Target, the phenylalanyl-tRNA synthetase alpha subunit from Sulfolobaceae (possibly a single domain): MDRLLEPEIQILLNLSKGKKKRVEIARECNIPYTTLIYLIPKLEAEGLVKEVREGKKIYVELTEKGREKVNEIRSRLLKELGVSQ

Starting antibody Fv: VH: DVQLQESGPGLVKPSQSLSLTCSVTGYSITRYLVVNWIRQFPGNKLEWMGYILSTGYTKYNPSLKNRVSITRDTSKNQFFLKLNSVTAEDTARYYCTRPAGNSMYWGQGTLVTVSA VL: DIVMTQSQKFMSTSVGDRVSITCKASQNIDSDVAWYQQKPGQSPKLLIYSASFRATGVPDRFTGSGSGTDFTLTINNMKSEDLADYFCQQHSYLTRTFGAGTKLELK

Folding the sequences together gives this model.
Amino acid sequence: MDRLLEPEIQILLNLSKGKKKRVEIARECNIPYTTLIYLIPKLEAEGLVKEVREGKKIYVELTEKGREKVNEIRSRLLKELGVSQ
Amino acid sequence: DVQLQESGPGLVKPSQSLSLTCSVTGYSITRYLVVNWIRQFPGNKLEWMGYILSTGYTKYNPSLKNRVSITRDTSKNQFFLKLNSVTAEDTARYYCTRPAGNSMYWGQGTLVTVSA
Amino acid sequence: DIVMTQSQKFMSTSVGDRVSITCKASQNIDSDVAWYQQKPGQSPKLLIYSASFRATGVPDRFTGSGSGTDFTLTINNMKSEDLADYFCQQHSYLTRTFGAGTKLELK
């Protein structure tokens, strides 16, 4: 499934800054936490993110495929802005 | 204002399938939406059955995945639950729910009785 | 599956009391617990998510605490409208599972 919802794009862009807990992602992306916990499993099933355990804490981080997707998104956005100049 | 309303038959015979509809008003389901199906048995025990994203992505409770399917029809602005091969143990009140605004909104629920 | 155990099925209480309802997970779920309230004849209502965050519109007399496997919902200054069933739910894994519920009753 290649189509991403807008909040899913925001999650991926946010994770490009480093791995984060789900609560941090929700706060930083301004996505209700009760919604976020349904989006992360979809992104993981698509191979774009993974959960990483460090002790008793669980983080979400981009996979290699996820980083490639972020690069694609950023490239498209930069191209659009460059055209307007 | 977004509203959820469950509907379907109140009575289903054993070994048949039950089919339920969650009708959404005030919001196009072609836009971003998450819908769960949750049921409540006699005695008040709650069971999560699965969810669907408005894109069609689904995830099911493994205890039910061979019997349950959740679908949508964007032209009707509706989500559907189908549960196959029902027994009396599937008698419950069935809810559709959606997360929004750091809360969870539930429909009124619809009672389904499985009896010969 | 993660089993959520609410060891008390019934609790007797009085208006004005501090009430604590407990829930134990069969394995570590960090803080990934929600609490639901269900009044007679009504659908469940989300009170607490992520162990300690109140859902929108929930009065501050409801507080949640705990992490790992042991979780508590506390009602301070119990009111008559708080008579209900209370369910814990884990949301740490792809499946969601509920506790069997605790019913609050007046003495």
């Amino acid at each position: 499934m290649d189509r991403l919802l807008e909040p899913e794009i925001q999650i991926l862009l946010n994770l490009s800054k480093g791995k984060k807990k789900r609560v941090e992602i929700a706060r930083e992306c301004n996505i209700p936490y009760t919604t976020l916990i349904y989006l992360i499993p979809k992104l993981e099933a698509e191979g774009l993110v993974k959960e990483v355990r460090e002790g008793k804490k669980i983080y979400v981080e981009l996979t290699e495929k996820g980083r490639e997707k972020v690069n694609e998104i950023r490239s498209r956005l930069l191209k659009e802005l460059g055209v307007s100049q | 204002d977004v509203q959820l309303q469950e509907s379907g038959p109140g009575l289903v015979k054993p070994s048949q399938s039950l089919s339920l509809t969650c009708s959404v008003t005030g919001y196009s389901i072609t836009r971003y939406l998450v819908v769960n199906w949750i049921r409540q048995f006699p005695g008040n025990k709650l069971e999560w059955m699965g969810y669907i994203l408005s894109t069609g992505y689904t995830k099911y409770n493994p205890s039910l995945k061979n019997r349950v399917s959740i679908t949508r029809d964007t032209s009707k602005n509706q989500f559907f639950l189908k549960l196959n091969s029902v027994t009396a143990e599937d008698t419950a009140r069935y809810y559709c729910t959606r997360p929004a605004g750091n809360s969870m909104y539930w429909g009124q629920g619809t009672l389904v009785t499985v009896s010969a | 599956d993660i089993v959520m155990t609410q060891s008390q099925k019934f609790m007797s209480t009085s208006v004005g009391d501090r009430v604590s309802i407990t829930c134990k997970a069969s394995q570590n779920i960090d803080s990934d617990v929600a609490w639901y309230q269900q009044k007679p004849g009504q659908s469940p209502k989300l009170l607490i998510y992520s162990a300690s965050f109140r859902a929108t519109g929930v009065p501050d007399r409801f507080t949640g605490s705990g992490s790992g496997t042991d979780f508590t919902l506390t009602i301070n200054n119990m009111k008559s409208e708080d008579l209900a069933d209370y369910f814990c739910q884990q949301h740490s894994y792809l499946t969601r599972t509920f506790g069997a519920g605790t019913k609050l009753e007046l003495k």

The site centers on a largely helical stretch of the target, from P32 to A45. VH surrounds Y38 and reaches L5 and K42, while VL meets Y33, I37 and the basic pair K21 and R22. Numbering is sequential along each chain; antibody residues carry VH or VL, and unprefixed residues are the target's. All structures and outcomes here come from computation, not measurement. Each variant is built from and compared with the current lead, initially the starting Fv.

The first variant combines VH Y57F, VH S103N and VL S92L. VH Y57 rests against K42 and A45, VH S103 makes a backbone hydrogen bond to T34, and VL S92 grazes R22. The predicted result is a large gain in binding, and this becomes the current lead. Both VH positions keep their contacts, VL L92 reaches I58, and VL D32 loses its salt bridge to R22. The new hydrophobic contact may help, though no mutation is tested alone.

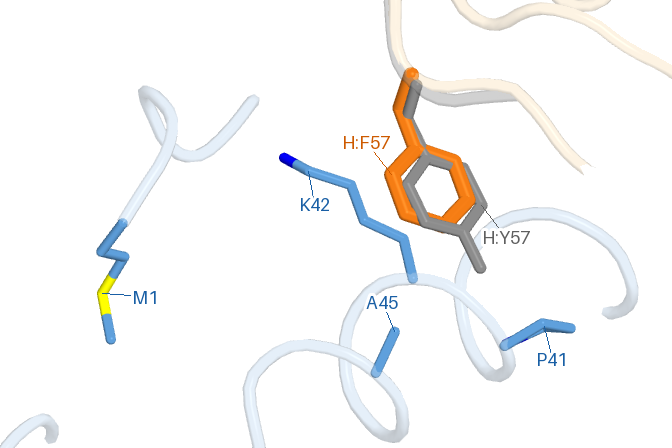
VH Y57F with M1, P41, K42 and A45; in close-ups the old side chain is gray, the new one orange and target residues blue. Only one of the repeated predictions is pictured each time, with dashes for its possible hydrogen bonds; the text counts only contacts that most of the models share.

Next come VL D30E and VL F53L. VL D30, in CDR-L1, pairs with K21 and hydrogen-bonds to the I58 backbone; VL F53 lies against V23. This mutant should bind far less avidly than the current lead. VL E30 keeps the hydrogen bond but loses K21, VL L53 leaves V23, and contacts with T34, Y33 and R53 disappear elsewhere. The longer glutamate may place its charge poorly.

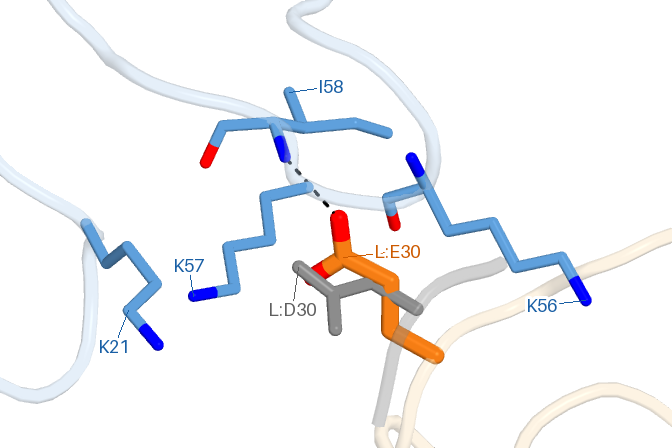
VL D30E with K21, K56, K57 and I58.

VH Y32F, VH N36L and VH Y51I alter the face around the central helix. VH Y32 contacts L5, P7, T35 and L39, while VH N36 and VH Y51 both touch and hydrogen-bond to Y38. Together they appear to disfavor binding strongly in the model. No reliable complex emerges. Each mutation removes a polar group, and losing the bonds to Y38 is a plausible cause.

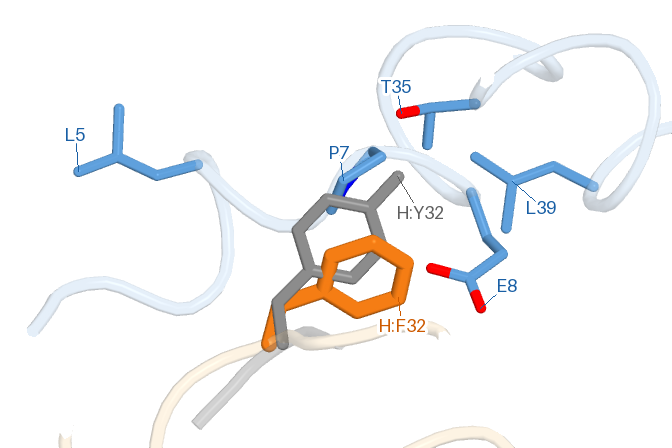
VH Y32F with L5, P7, E8, T35 and L39.

Another variant carries VH F57Q, VH G101Y and VL R96F. VH F57 covers K42 and A45, VH G101 brushes P32, and VL R96 touches Y38 and bonds to the I37 backbone. The computed verdict is strongly destabilizing for binding. The Fv cannot be placed with confidence, so the cause is open; losing the ring beside K42 is one candidate.

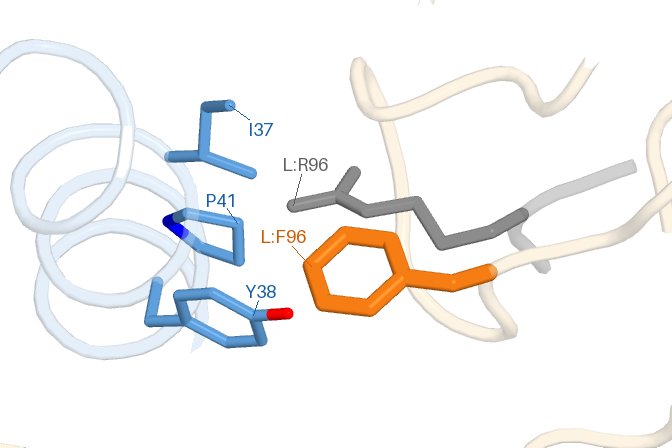
VL R96F with I37, Y38 and P41.

VH G101T is paired with VL D30H and VL Y93N. The glycine sits near P32, the aspartate engages K21 and I58, and the tyrosine hydrogen-bonds to E51 and R53. The prediction is a large loss relative to the current lead. The binding mode is uncertain, but histidine lacks the negative charge that suits K21, and asparagine may be too short to replace the tyrosine.

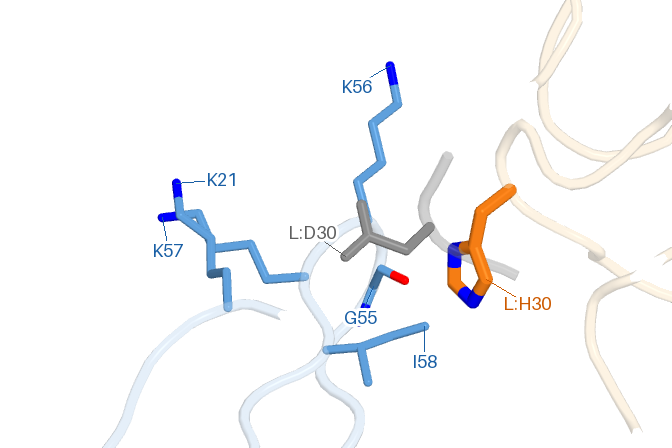
VL D30H with K21, G55, K56, K57 and I58.

VH L53I, VL S50E and VL L94R replace residues touching L39 and K42, Y33, and P41, respectively. This mutant is expected to bind about as well as the current lead, which is kept. VH I53 retains only K42, VL E50 hydrogen-bonds to Y33 and reaches V23, and VL R94 forms salt bridges with E44 and E51. The cost of stripping water from these charges may cancel their benefit.

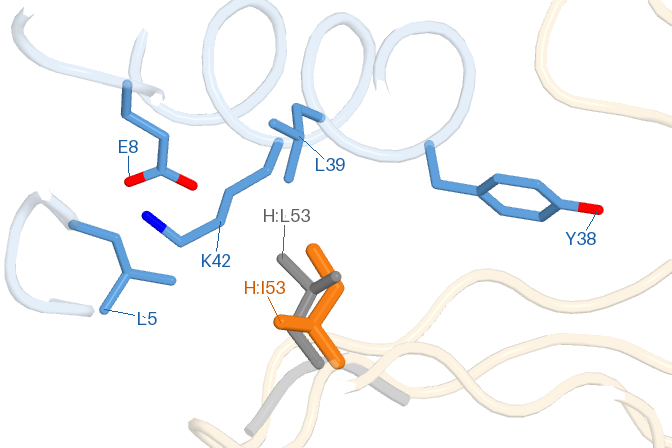
VH L53I with L5, E8, Y38, L39 and K42.

In CDR-H2, VH S54L and VH F57P change a serine at the edge of L5 and the ring over K42 and A45. The pair is predicted to disfavor binding sharply. The model finds no dependable placement. Proline removes the aromatic surface and restricts the backbone, which could distort the loop, though the leucine may also contribute.

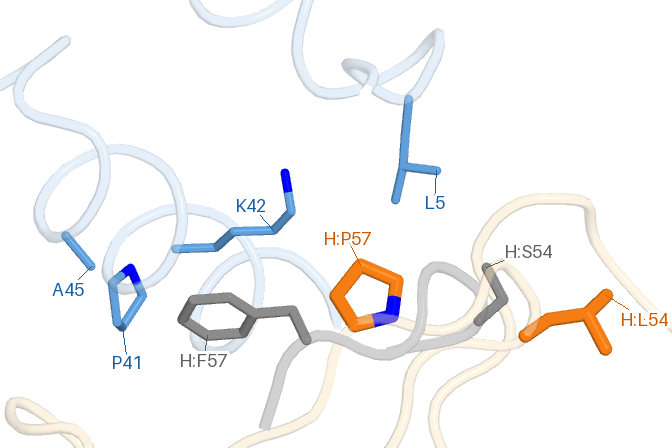
VH F57P and VH S54L with L5, P41, K42 and A45.

VH G101D, VL S31D and VL D32E put acidic residues at a glycine near P32, a serine with no stable contact, and an aspartate bonded to Y33. The modelled verdict is stabilizing for binding, and the variant becomes the current lead. VL D31 joins VL D30 in pairing with K21, VL E32 keeps the Y33 bond, and VH D101 stays peripheral. VL D30 also gains K57, while VH Y32 loses L5. Added negative charge beside a lysine-rich patch is a likely explanation, although the mutations are not separated.

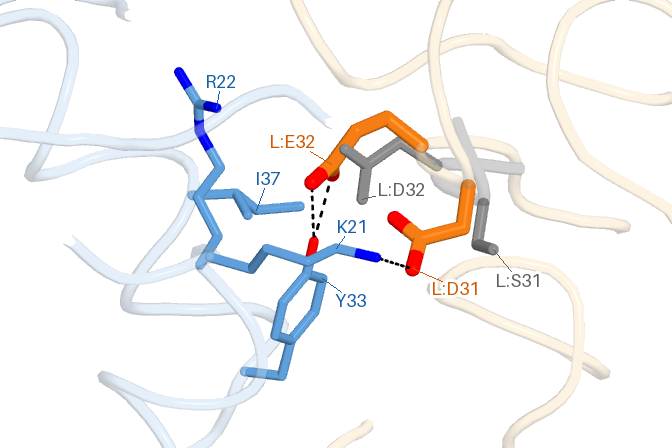
VL D32E and VL S31D with K21, R22, Y33 and I37.

The next mutations are VH F57L, VH P99F and VL S50F. VH F57 leans on K42, VH P99 nestles against T34, T35 and Y38, and VL S50 adjoins Y33. Computed binding shows a large loss against the current lead. No trustworthy structure results. Phenylalanines may overcrowd places where small residues already meet the helix.

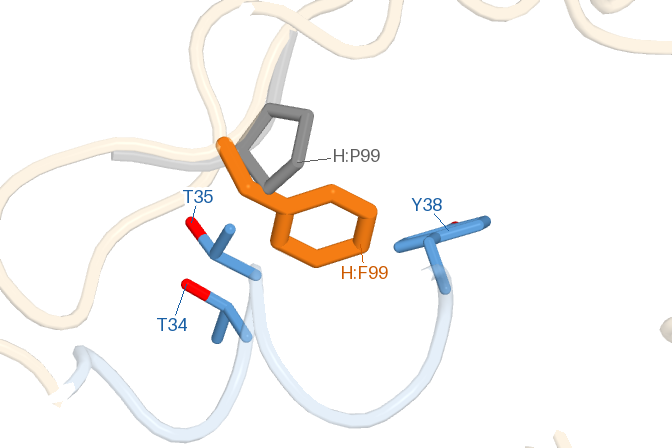
VH P99F, laid onto the earlier design's pose, with T34, T35 and Y38.

VH L53Y and VL I29L change the leucine against L39 and K42 and an isoleucine that skims I58. The mutant should bind less avidly than the current lead. VH Y53 keeps its neighbors and adds a hydrogen bond to E8, while VL L29 remains marginal. The contacts do not explain the loss.

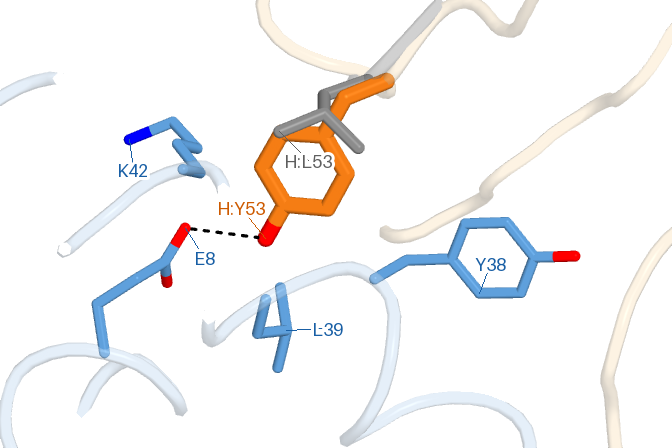
VH L53Y with E8, Y38, L39 and K42.

VL D30Y, VL Y49I and VL H91M come together. The aspartate engages K21, K57 and I58, the framework tyrosine lies against Y33 and T34, and the histidine meets Y33 and I37. The set appears strongly unfavorable for predicted binding. VL Y30 spreads over R53 and K56 to I58, but the salt bridges to K21 vanish, as does the hold of VL N28 on K56. VL I49 keeps its partners, and VL M91 makes only glancing contacts. VL E32 gains R22, yet the broken CDR-L1 network and loosened grip on Y33 probably matter more.

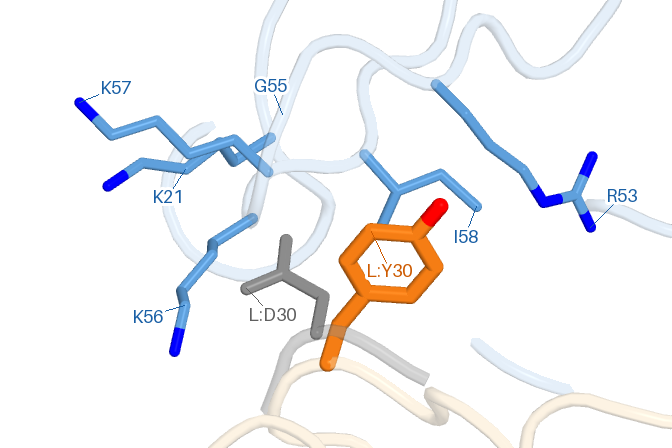
VL D30Y with K21, R53, G55, K56, K57 and I58.

VH V34S, VH N102G and VL Y49S shrink three residues. The valine touches Y38, the asparagine touches P32 and bonds to the Y33 backbone, and the tyrosine flanks Y33 and T34. The predicted effect is heavily destabilizing for binding. The complex is too uncertain to read, but smaller side chains would plausibly leave gaps along the central helix.

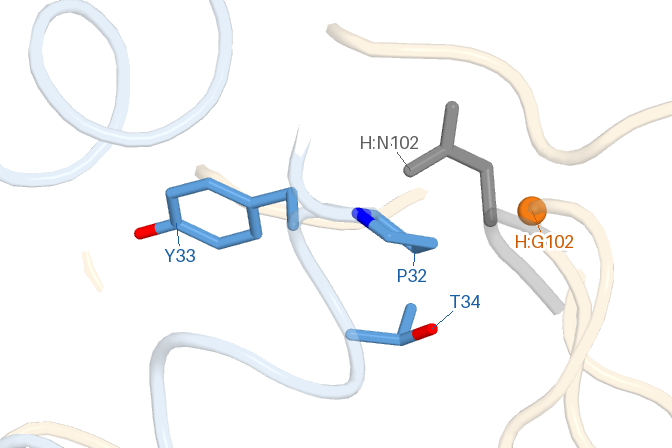
VH N102G, laid onto the earlier design's pose, with P32, Y33 and T34.

VH A100Y and VL R96P replace an alanine grazing T34 and T35 and the arginine that engages I37 and Y38. The computed result is parity with the current lead, which stays. VH Y100 only skims T34, VL P96 has no lasting contact, VL L94 loses P41, and VL H91 gains a hydrogen bond to Y33. The arginine therefore seems dispensable in this combination, perhaps through compensation.

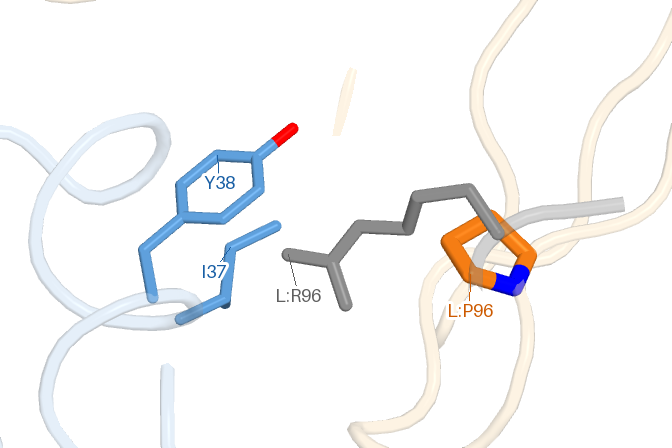
VL R96P with I37 and Y38.

VH T55L is combined with VL F53L; the threonine touches L5 and the phenylalanine V23. This mutant should bind more avidly, and it becomes the current lead. VH L55 contacts both R3 and L5, while VL L53 only brushes V23. Leucine may offer a better nonpolar surface to the target's N-terminal loop. Since VL F53L is tolerated here, its earlier failure alongside VL D30E points more toward the glutamate.

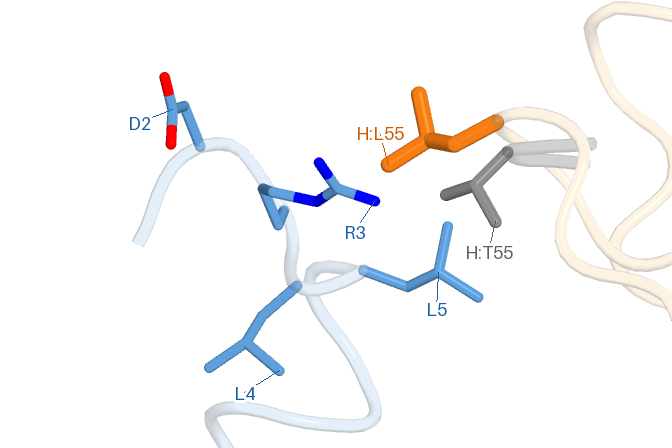
VH T55L with D2, R3, L4 and L5.

VH L53W and VL L53V alter one leucine against K42 and another at the fringe of V23. In the model, the pair disfavors binding. VH W53 spreads across L5, Y38, L39 and K42, and VL V53 loses touch with the target. As with tyrosine at VH 53, more contact accompanies a poorer result, hinting that a large ring fits awkwardly, though neither ring is tested alone.

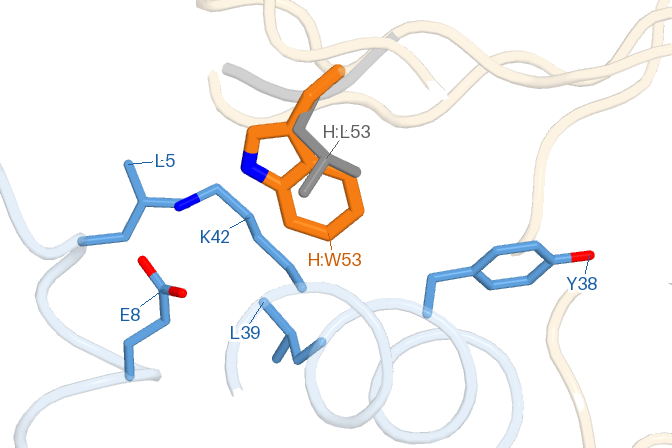
VH L53W with L5, E8, Y38, L39 and K42.

VH L55S, VH A100Y and VL L94P replace residues at R3 and L5, near T34 and T35, and against Y38 and P41, respectively. The computed verdict is neutral for binding, and the current lead is kept. VH S55 leaves the N-terminal loop, VH Y100 stays marginal, and VL P94 retains P41. New contacts elsewhere, including a salt bridge from VH R31 to E6, may offset the losses, so leucine at VH 55 does not look essential.

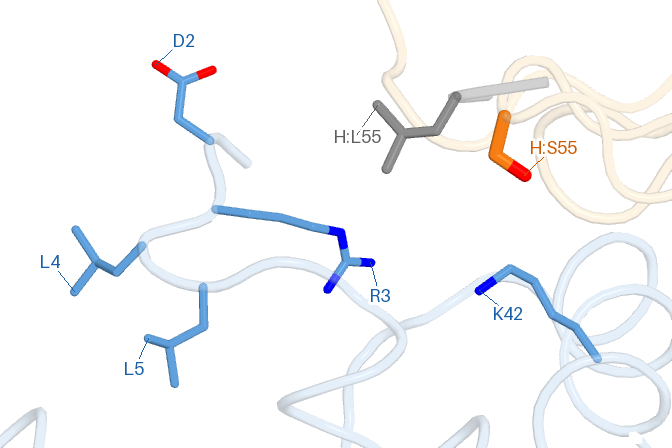
VH L55S with D2, R3, L4, L5 and K42.

VH A100Y and VL L94P are also tried with VL Y93S. The alanine borders T34 and T35, the leucine meets Y38 and P41, and the tyrosine bonds to E51 and R53. Predicted binding is level with the current lead, which again stays. VL S93 loses those bonds and VH L55 slips off R3 and L5, while VH L53 and VH F57 gain contact with L39, P41 and A45. Closer packing on the helix may compensate.

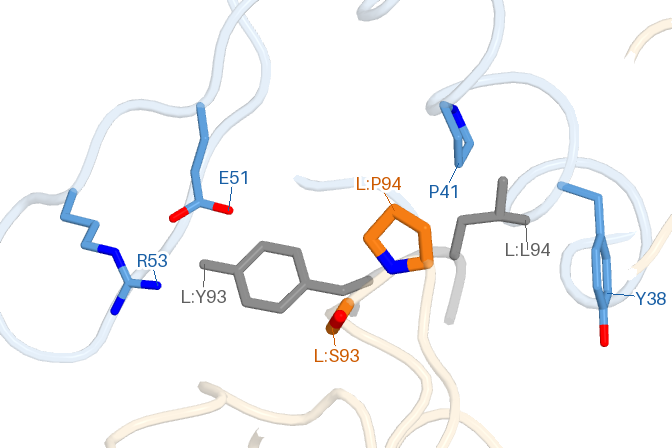
VL L94P and VL Y93S with Y38, P41, E51 and R53.

The best design overall carries VH T55L, Y57F, G101D and S103N with VL S31D, D32E, F53L and S92L. It is predicted to bind far better than the starting Fv, with a confidently modelled interface.

Final Fv: VH: DVQLQESGPGLVKPSQSLSLTCSVTGYSITRYLVVNWIRQFPGNKLEWMGYILSLGFTKYNPSLKNRVSITRDTSKNQFFLKLNSVTAEDTARYYCTRPADNNMYWGQGTLVTVSA VL: DIVMTQSQKFMSTSVGDRVSITCKASQNIDDEVAWYQQKPGQSPKLLIYSASLRATGVPDRFTGSGSGTDFTLTINNMKSEDLADYFCQQHLYLTRTFGAGTKLELK

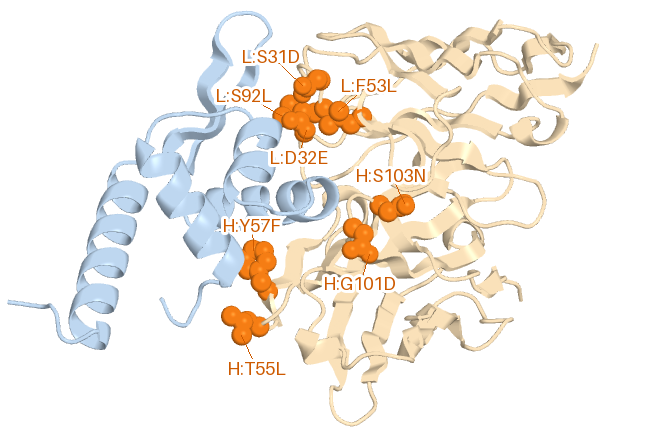
The whole final complex, with the target pale blue, the binder pale orange and side chains that differ from the start as orange spheres.

The predictions favor a close fit around Y33, T34 and Y38. Y38 is enclosed by compact VH V34 and P99, polar VH N36 and aromatic VH Y51. The start of that helix takes hydrogen bonds from VH N102, the VH N103 backbone and VL E32, with the rings of VL Y49 and H91 alongside. Beside K21, the favored residues are short acids at VL 30 and 31. Nonpolar side chains complete the surface: phenylalanine at VH 57 and a medium aliphatic residue at VH 53 near K42, leucine at VL 92 against I58, and, less critically, leucine at VH 55 against R3 and L5.

The predictions argue against replacing VL D30, giving up the ring at VH 57, putting large aromatics at VH 53 or 99, and trimming the residues around Y33 and Y38. VH 100 and VL 93, 94 and 96 tolerate some substitutions. Because every variant changes several residues, these preferences are inferences from combinations, and extra contacts alone do not ensure better predicted binding.